Target, a putative acyl-CoA N-acyltransferase from Vibrio: MQKLTVIECKKDSPFVEPLEALFQQSWADFTFLNSGAFSSDLPPVFAALIGEKLAGGLSFTRHQAPNSERDAIWVNALSVLPEYRGRGIASHLLKYAVESITAHHLPFLYAYTNVPELYLSLGWFKMDIECEPEHCVMCLPLS

Starting design, a 65-residue minibinder: MKTKEERLYEQALKFFANFAILLEEIFEKNGGNPRKALEAIIKKFGGFKYPIFRLFFFQLRKLLQ

In silico complex, binder last:
Amino acid sequence: MQKLTVIECKKDSPFVEPLEALFQQSWADFTFLNSGAFSSDLPPVFAALIGEKLAGGLSFTRHQAPNSERDAIWVNALSVLPEYRGRGIASHLLKYAVESITAHHLPFLYAYTNVPELYLSLGWFKMDIECEPEHCVMCLPLS
Amino acid sequence: MKTKEERLYEQALKFFANFAILLEEIFEKNGGNPRKALEAIIKKFGGFKYPIFRLFFFQLRKLLQ
């Protein structure tokens, strides 16, 4: 069984381009530039590897908190390649994300998702906000 | 006191920080009218499928109704 590893992708990592391409399979308009990735005021970009192969990743961005003008941090992109789904990789990436955000001393972490069940299983709660069909804003209280 | 449309335009500038010059050009082309500028931004960028853009434009369209 090949080992799951989660790494921080720095700006010069060889996984940056493959991970951007992975996100673009789900969101053709995605770029790390437009998300503000690799900024010192965001947590790291994470890549999940099975052996030495990219299996998935997670990226953050800054945006207003829901129904507020205050800035917040959001899990911006979370994706796992189809052949690697069903192995808990997305959950593992989210756990790394939550641990990494504690250094920012924020009250909440947010996500906009069409798979709220994943987030619910990890202790996030669904906000009562009007969203697109099948989409929800998820919120995780931090300490 | 800022209007709702002025606050929404300022949120768009923050959201699209890498495009601030373009957004200010859109604002000026629309006579400095924040509602008209927001409508033009939706026309130009509102097809983005990336999750935070989807939420942003969904909320923006609802508030401009």
């Amino acid at each position: 069984m090949q080992k799951l590893t989660v790494i921080e992708c720095k700006k010069d990592s060889p996984f940056v381009e493959p991970l951007e391409a992975l996100f673009q399979q789900s969101w053709a308009d995605f770029t790390f530039l437009n998300s503000g990735a690799f900024s010192s005021d965001l947590p790291p970009v994470f890549a999940a590897l099975i052996g030495e192969k990219l299996a998935g990743g997670l990226s953050f961005t800054r945006h207003q908190a829901p129904n507020s003008e205050r800035d917040a941090i959001w899990v911006n992109a979370l994706s796992v390649l189809p052949e690697y789904r069903g192995r808990g990789i997305a959950s593992h990436l989210l756990k790394y994300a939550v641990e990494s955000i504690t250094a920012h001393h924020l009250p909440f972490l947010y996500a906009y998702t069409n798979v709220p069940e994943l987030y619910l299983s990890l202790g996030w709660f669904k906000m009562d906000i009007e969203c697109e069909p099948e989409h929800c804003v998820m919120c995780l209280p931090l300490s | 006191m800022k209007t709702k449309e002025e606050r929404l335009y300022e949120q768009a500038l923050k959201f699209f920080a890498n495009f601030a010059i373009l957004l200010e050009e859109i604002f000026e082309k629309n006579g400095g009218n924040p509602r008209k500028a927001l409508e033009a931004i939706i026309k130009k960028f509102g097809g983005f499928k990336y999750p935070i853009f989807r939420l942003f434009f969904f909320q923006l369209r609802k508030l401009l109704q």

The site on the target is a stretch of strands bordered by loops. The strands present His63, Gln64, Trp74, Asn76, Tyr112 and Val137. One loop region supplies Trp27, Asp29, Phe30, Leu33 and Asn34, and another supplies the acidic run of Glu130, Cys131 and Glu132. The binder meets this surface with its first helix, a loop containing residues 48 to 50, and its fourth helix.

All structures and binding outcomes here come from computation rather than experiment. Each mutant is compared with the parent, meaning the best design up to that point.

Ile52 to Phe is scored against the starting design, and the verdict is a predicted loss. The binder's Ile52 sits early in the fourth helix, against target His63 and Trp74. The mutant has no reliable modelled pose, so its contacts are unknown, but a rigid aromatic ring may be too large for this space.

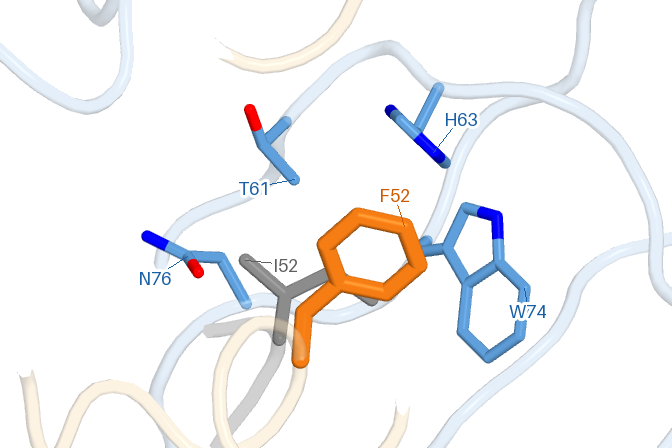
Ile52 to Phe, with the old side chain in gray, the new one in orange, and target Thr61, His63, Trp74 and Asn76 in blue. Dashes in these pictures mark polar contacts in a single prediction; a bond that most other predictions lack is treated as absent in the text.

The Arg54 to Trp substitution compromises predicted affinity for the target. In the parent, Arg54 reaches from the fourth helix to lie along target Glu132 and form a salt bridge with it. The mutant cannot be placed with confidence. Losing the charge pair is a plausible cause, as is the bulk of the indole.

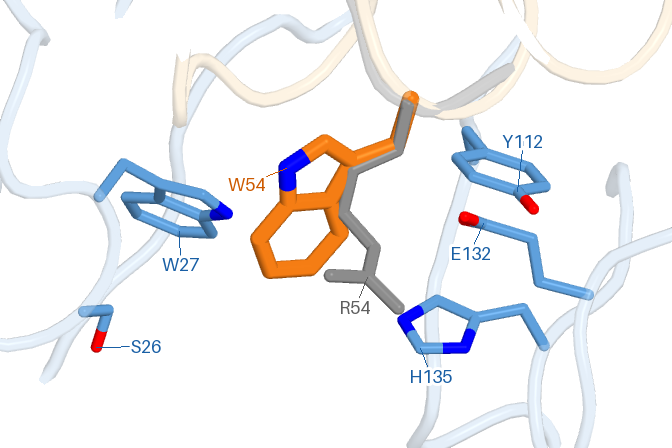
Arg54 to Trp, with target Trp27, Tyr112, Glu132 and His135.

For Pro51 to Leu, the computed call is worse. Pro51 lies at the start of the binder's fourth helix and rests on target Trp27. Proline suits the first turn of a helix, and its compact ring fits well against aromatic faces. Leucine may give up both advantages, though no dependable pose is available to show it.

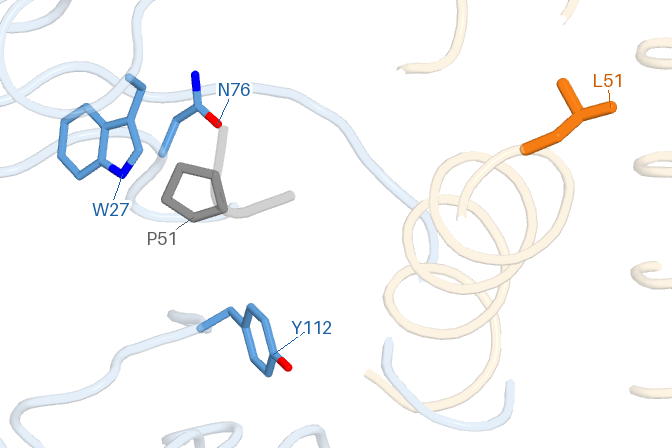
Pro51 to Leu, overlaid on the parent's pose, with target Trp27, Asn76 and Tyr112.

Our calculations indicate that Leu55 to Ile disfavors complex formation. Leu55, on the fourth helix, covers a hydrophobic patch made of target Trp74, Tyr112 and Val137, while the mutant's placement is uncertain. Isoleucine has the same size but branches closer to the backbone, which suggests that shape matters here as well as hydrophobicity.

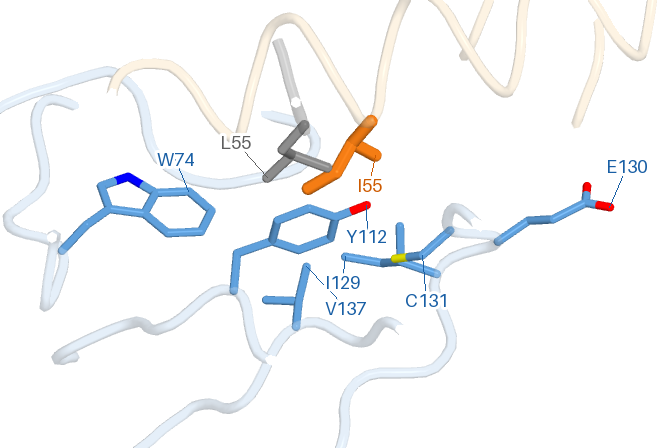
Leu55 to Ile, with target residues including Trp74, Tyr112 and Val137.

Model output for Phe48 to Arg: impaired binding to the target. In the binder's loop, Phe48 leans on target Asp29. Arginine might look like a natural partner for that carboxylate, yet the mutant yields no trustworthy pose. A nearby opposite charge is apparently not enough to make up for the ring.

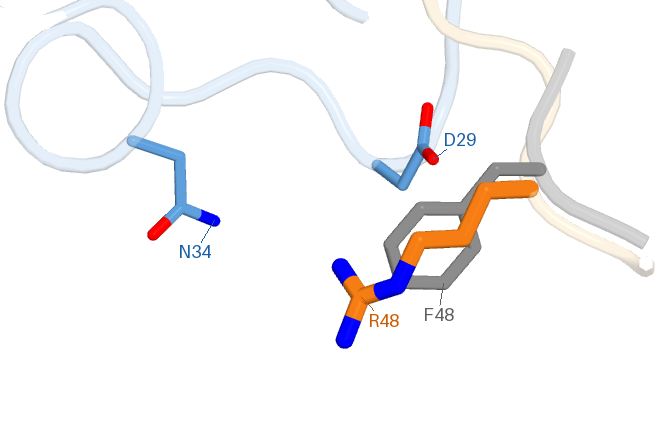
Phe48 to Arg, with target Asp29 and Asn34.

Asn18 to His receives a neutral predicted verdict. Asn18, on the first helix, touches target Leu33 and hydrogen bonds to its backbone. Histidine instead lies against target Asn34. One contact with this loop seems to be worth about as much as the other, and the starting design remains the parent.

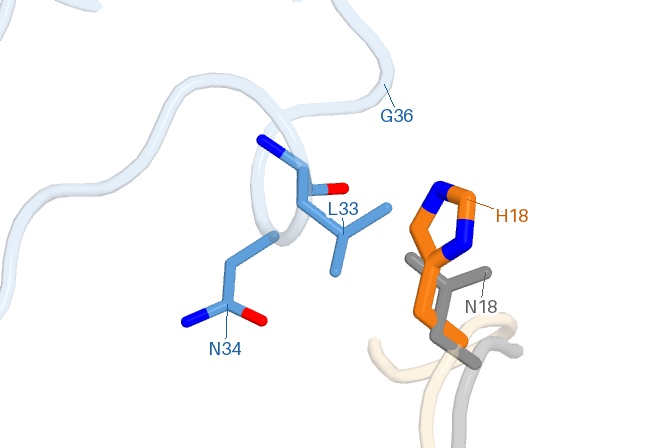
Asn18 to His, with target Leu33, Asn34 and Gly36.

The Tyr50 to Gln substitution greatly boosts predicted affinity and is carried forward. In the binder's loop, Tyr50 rests against target Trp27, Phe30 and Asn76, hydrogen bonds to Asn76, and bonds to Asp29 through its own backbone. Glutamine keeps the contacts with both aromatic residues and both of those bonds, and adds hydrogen bonds to Asp29 and Asn34.

Its neighbors in the binder gain too: Pro51 now meets target Asn76 and Tyr112, and the backbone of Ile52 bonds to Asn76. The likely reading is that a slimmer side chain, able to donate and accept hydrogen bonds, satisfies this partly polar pocket while letting the fourth helix settle against the strands.

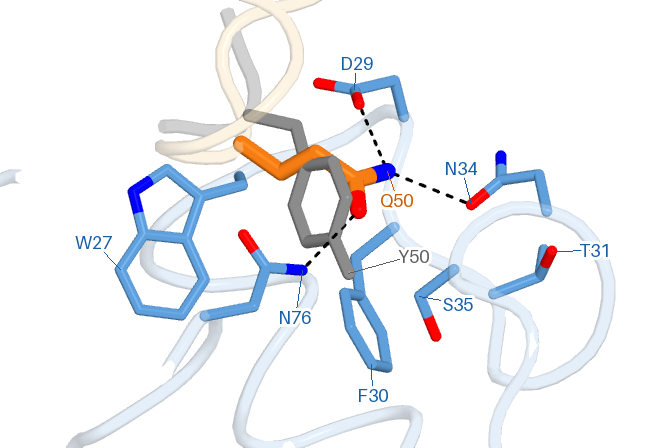
Tyr50 to Gln, with target Trp27, Asp29, Phe30, Asn34 and Asn76.

For Phe48 to Ser, the computed call is worse. Serine trades the ring's packing against target Asp29 for a hydrogen bond to it, and the surrounding loop contacts rearrange. Binder Lys49 picks up target Trp27, while Gln50 leaves Trp27 and loses its bonds to the Asp29 and Asn34 side chains, instead lying against Asp29 and bonding to its backbone. The ring at 48 may therefore help hold Gln50 in position.

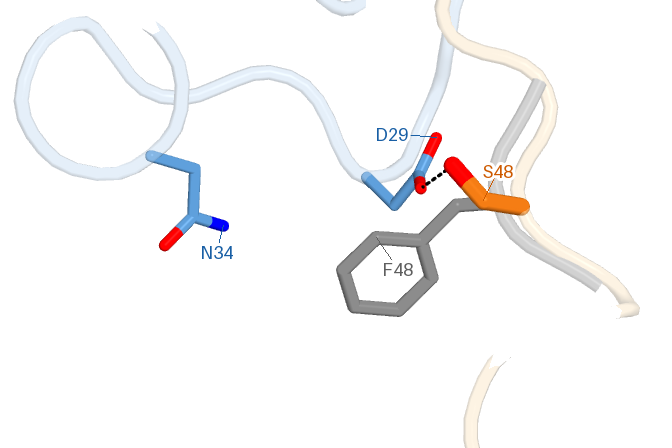
Phe48 to Ser, with target Asp29 and Asn34.

Our calculations indicate that Ala20 to Gly favors complex formation, and this mutant becomes the parent. Position 20 is in the loop after the first helix, where neither residue makes steady contact with the target in this comparison. Nearby, binder Asn18 moves its hydrogen bond from the backbone of target Leu33 to that of Arg62 and also rests on Arg62, while Phe19 gains target Ser35. Binder Gln50 loses its backbone bond to Asp29. Glycine allows backbone angles that alanine disfavors, so it may act indirectly by letting the end of the helix adjust.

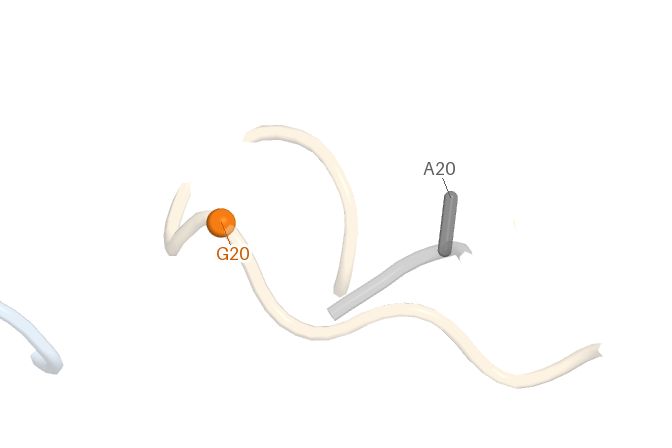
Ala20 to Gly, with the old binder overlaid on the new pose and no target residue near enough to draw.

Model output for Gln11 to Arg: essentially unaltered binding. In the current parent, this first-helix residue only grazes target Gln64, and arginine does the same. With so little contact, the added length and charge seem to have little to act on. The parent keeps Gln11.

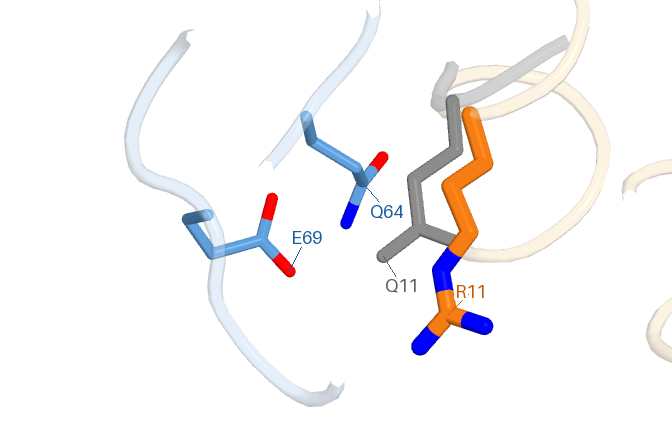
Gln11 to Arg, with target Gln64 and Glu69.

Scoring Pro51 to Phe gives a verdict of a large predicted loss. The parent's Pro51 is now nested among target Trp27, Asn76 and Tyr112, and the mutant has no convincing bound arrangement. Together with the leucine result, this points to a tight space, a need for proline's backbone constraint, or both.

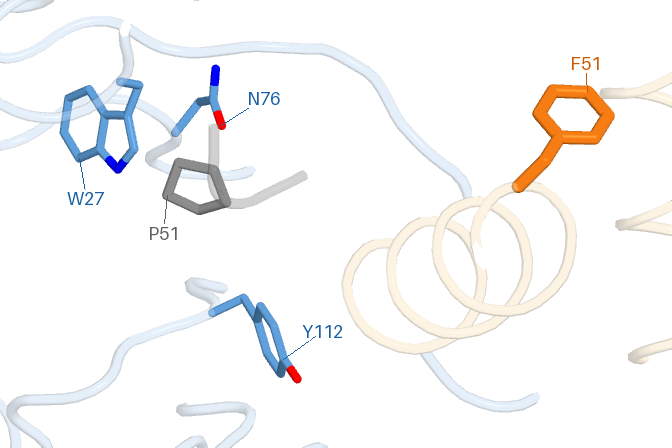
Pro51 to Phe, overlaid on the parent's pose, with target Trp27, Asn76 and Tyr112.

The Phe58 to Arg substitution severely compromises predicted affinity. Phe58, on the fourth helix, lies across target Glu130, Cys131 and Glu132. Arginine forms a salt bridge with Glu130 and still touches the other two. Farther away, binder Gln50 loses its bond to target Asn34, Phe19 moves from Asn34 and Ser35 to Thr61, and Gln11 and Asn18 gain contacts with target Gln64 and Gly36, respectively. Despite its charge, the acidic loop appears to be better served here by a flat ring than by an exposed ion pair.

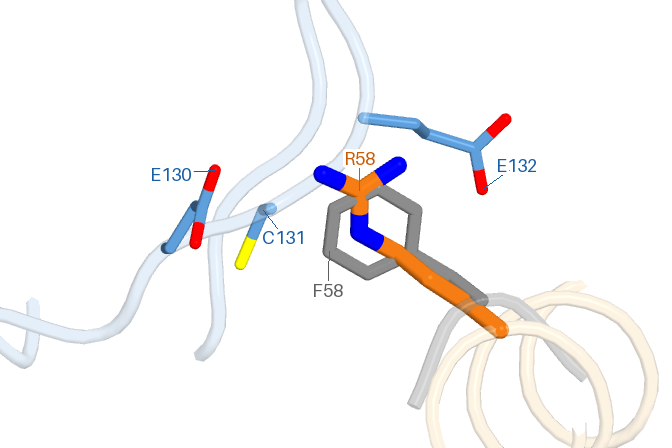
Phe58 to Arg, with target Glu130, Cys131 and Glu132.

For Phe48 to Tyr, the computed call is no real difference. Tyrosine leans on target Asp29 as phenylalanine does, and binder Lys49 adds a contact with Trp27. Set beside the arginine and serine mutants, this suggests that the aromatic ring is the useful feature and the hydroxyl adds little. Phe48 stays.

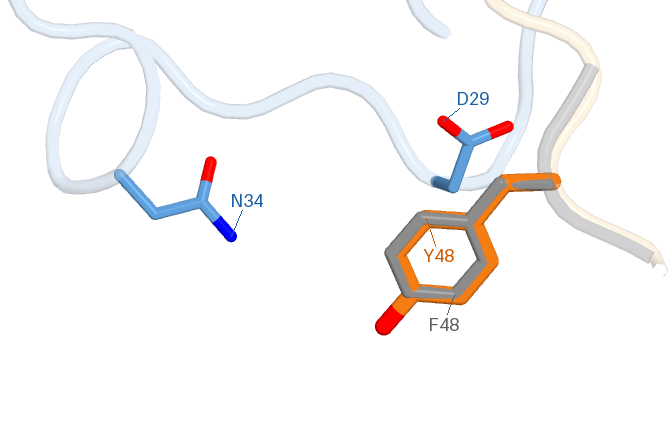
Phe48 to Tyr, with target Asp29 and Asn34.

Our calculations indicate that Phe58 to Lys strongly disfavors complex formation. Lysine touches target Glu130 and Cys131 and pairs with the Glu130 charge, but lacks the ring's contact with Glu132. Binder Pro51 loses its packing against target Asn76, Ile52 its backbone bond to Asn76, and Gln50 its bond to Asn34, although Asn18 gains a backbone bond to Gly36. As with arginine, a salt bridge seems a poor exchange for the ring, which may help seat the whole helix.

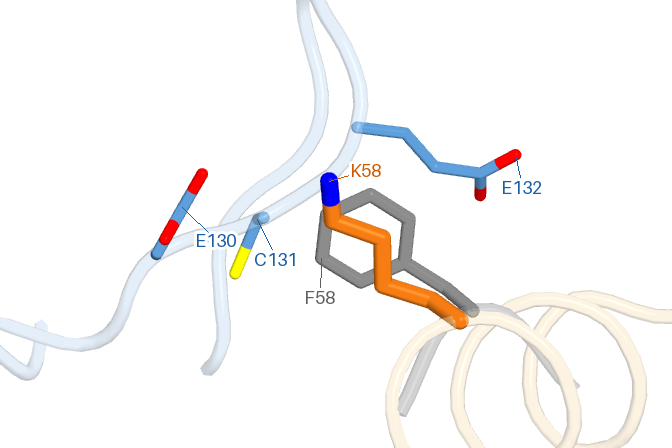
Phe58 to Lys, with target Glu130, Cys131 and Glu132.

Model output for Gln50 to Ser: impaired binding. Serine still touches target Trp27 and bonds to Asp29 through both side chain and backbone, but it lacks glutamine's contact with Phe30 and its bonds to Asn34 and Asn76. Elsewhere, binder Phe19 gains target Thr61. Serine is probably too short to span the pocket.

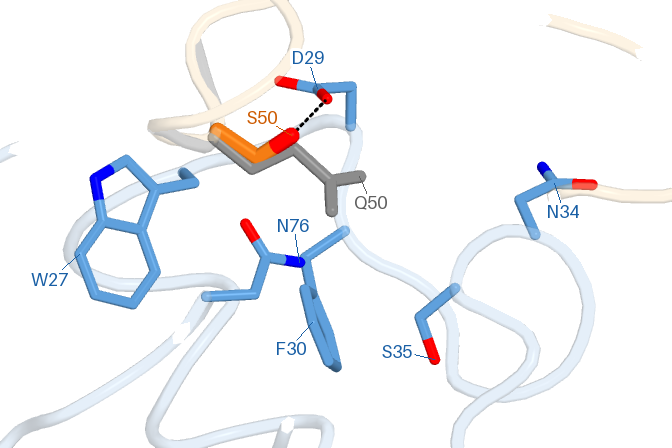
Gln50 to Ser, with target Trp27, Asp29, Phe30, Asn34 and Asn76.

Gln50 to Arg is scored as a predicted loss. Arginine stays against target Trp27 and Phe30, forms a salt bridge with Asp29 and bonds to the Asn34 backbone. However, it makes no bond to target Asn76, and binder Pro51 and Ile52 also lose their hold on that residue. Those two neighbors were likewise off Asn76 with tyrosine at 50, so an oversized side chain may prop the helix away from the strands.

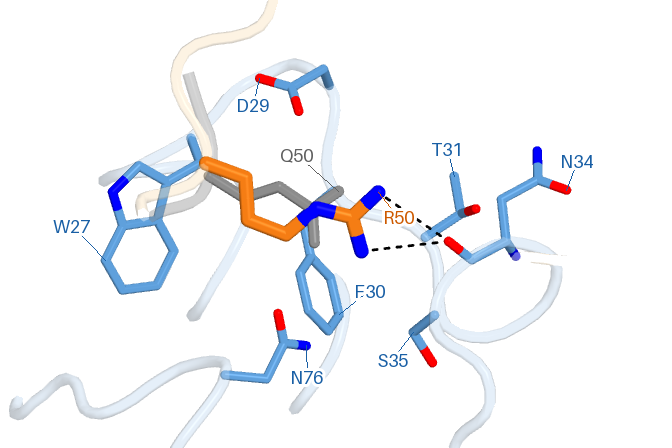
Gln50 to Arg, with target Trp27, Asp29, Phe30, Asn34 and Asn76.

The Leu55 to Lys substitution sharply reduces predicted affinity. It puts a charged group where leucine meets target Trp74, Tyr112 and Val137, and no reliable pose results. Stripping water from an amine without offering it a partner is costly, which may explain the size of the loss.

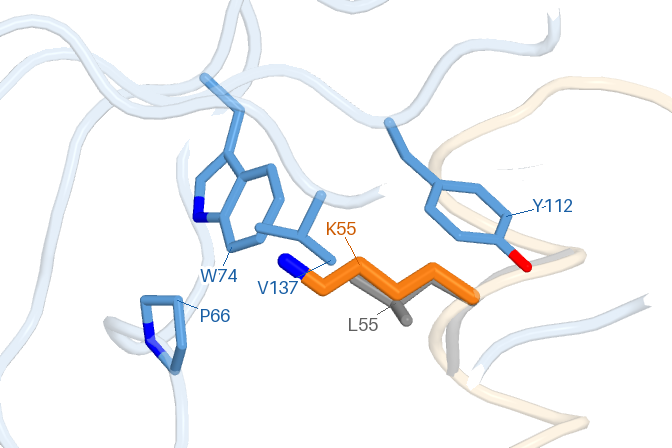
Leu55 to Lys, overlaid on the parent's pose, with target Pro66, Trp74, Tyr112 and Val137.

For Phe15 to Leu, the computed call is better, and the substitution is kept. Both side chains rest on target His63, and the differences lie elsewhere along the first helix. Binder Gln11 now packs against Gln64, Asn18 gives up packing against Arg62 and gains a backbone-to-backbone bond with Gly36, and Phe19 moves from Asn34 and Ser35 to Thr61. The smaller leucine may let the helix fit more comfortably. Similar shifts accompany Phe58 to Arg, however, so these contacts alone do not explain the gain.

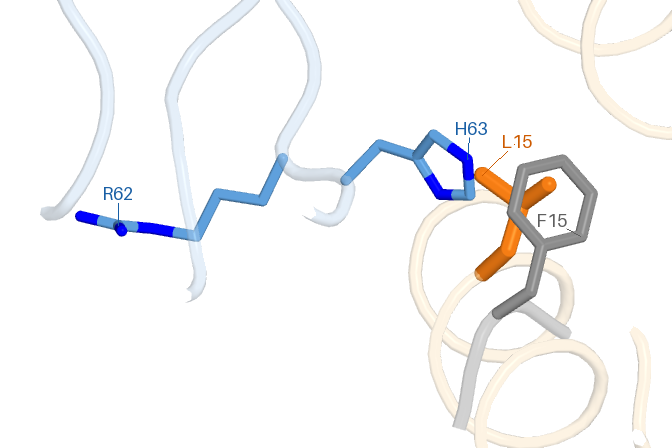
Phe15 to Leu, with target Arg62 and His63.

The best design overall combines Tyr50 to Gln, Ala20 to Gly and Phe15 to Leu. It ranks far above the start in predicted binding, and its interface is modelled with confidence.

Final design: MKTKEERLYEQALKLFANFGILLEEIFEKNGGNPRKALEAIIKKFGGFKQPIFRLFFFQLRKLLQ

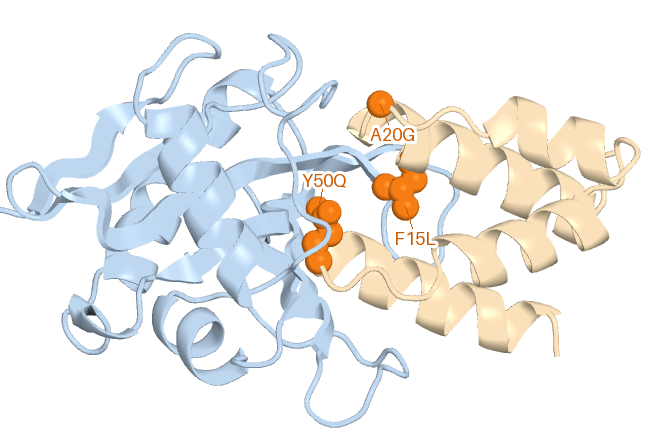
The final complex, with the target in pale blue, the binder in pale orange and the side chains that differ from the start as orange spheres.

The predictions favor a binder anchored by residues 48 to 58. Position 50 does best with a medium-length polar side chain: in the final model, glutamine rests on target Trp27 and bonds to Asp29 and Asn76, with binder Pro51 and Ile52 also reaching Asn76. Around it, the favored residues are an aromatic at 48, proline at 51, isoleucine at 52, leucine at 55 on the hydrophobic patch, and phenylalanine at 58 across the acidic loop. Arginine is preferred over tryptophan at 54, where it pairs with target Glu132. Binder Arg7 and Lys62 also form salt bridges, with Glu69 and Glu130 respectively, but no mutant tests them.

The first helix appears more forgiving. The predictions favor leucine at 15 against target His63 and glycine just past the helix at 20, whose backbone bonds to that of target Asn34 in the final model. They tolerate arginine at 11 and histidine at 18.

The predictions argue against larger residues at 51 and 52, a short or bulky side chain at 50, altered branching or a positive charge at 55, and removing the ring at 48 or 58. They also warn against adding a positive charge simply because a target carboxylate is near: at 48, 50 and 58, every such substitution ranks below the uncharged residue it replaces.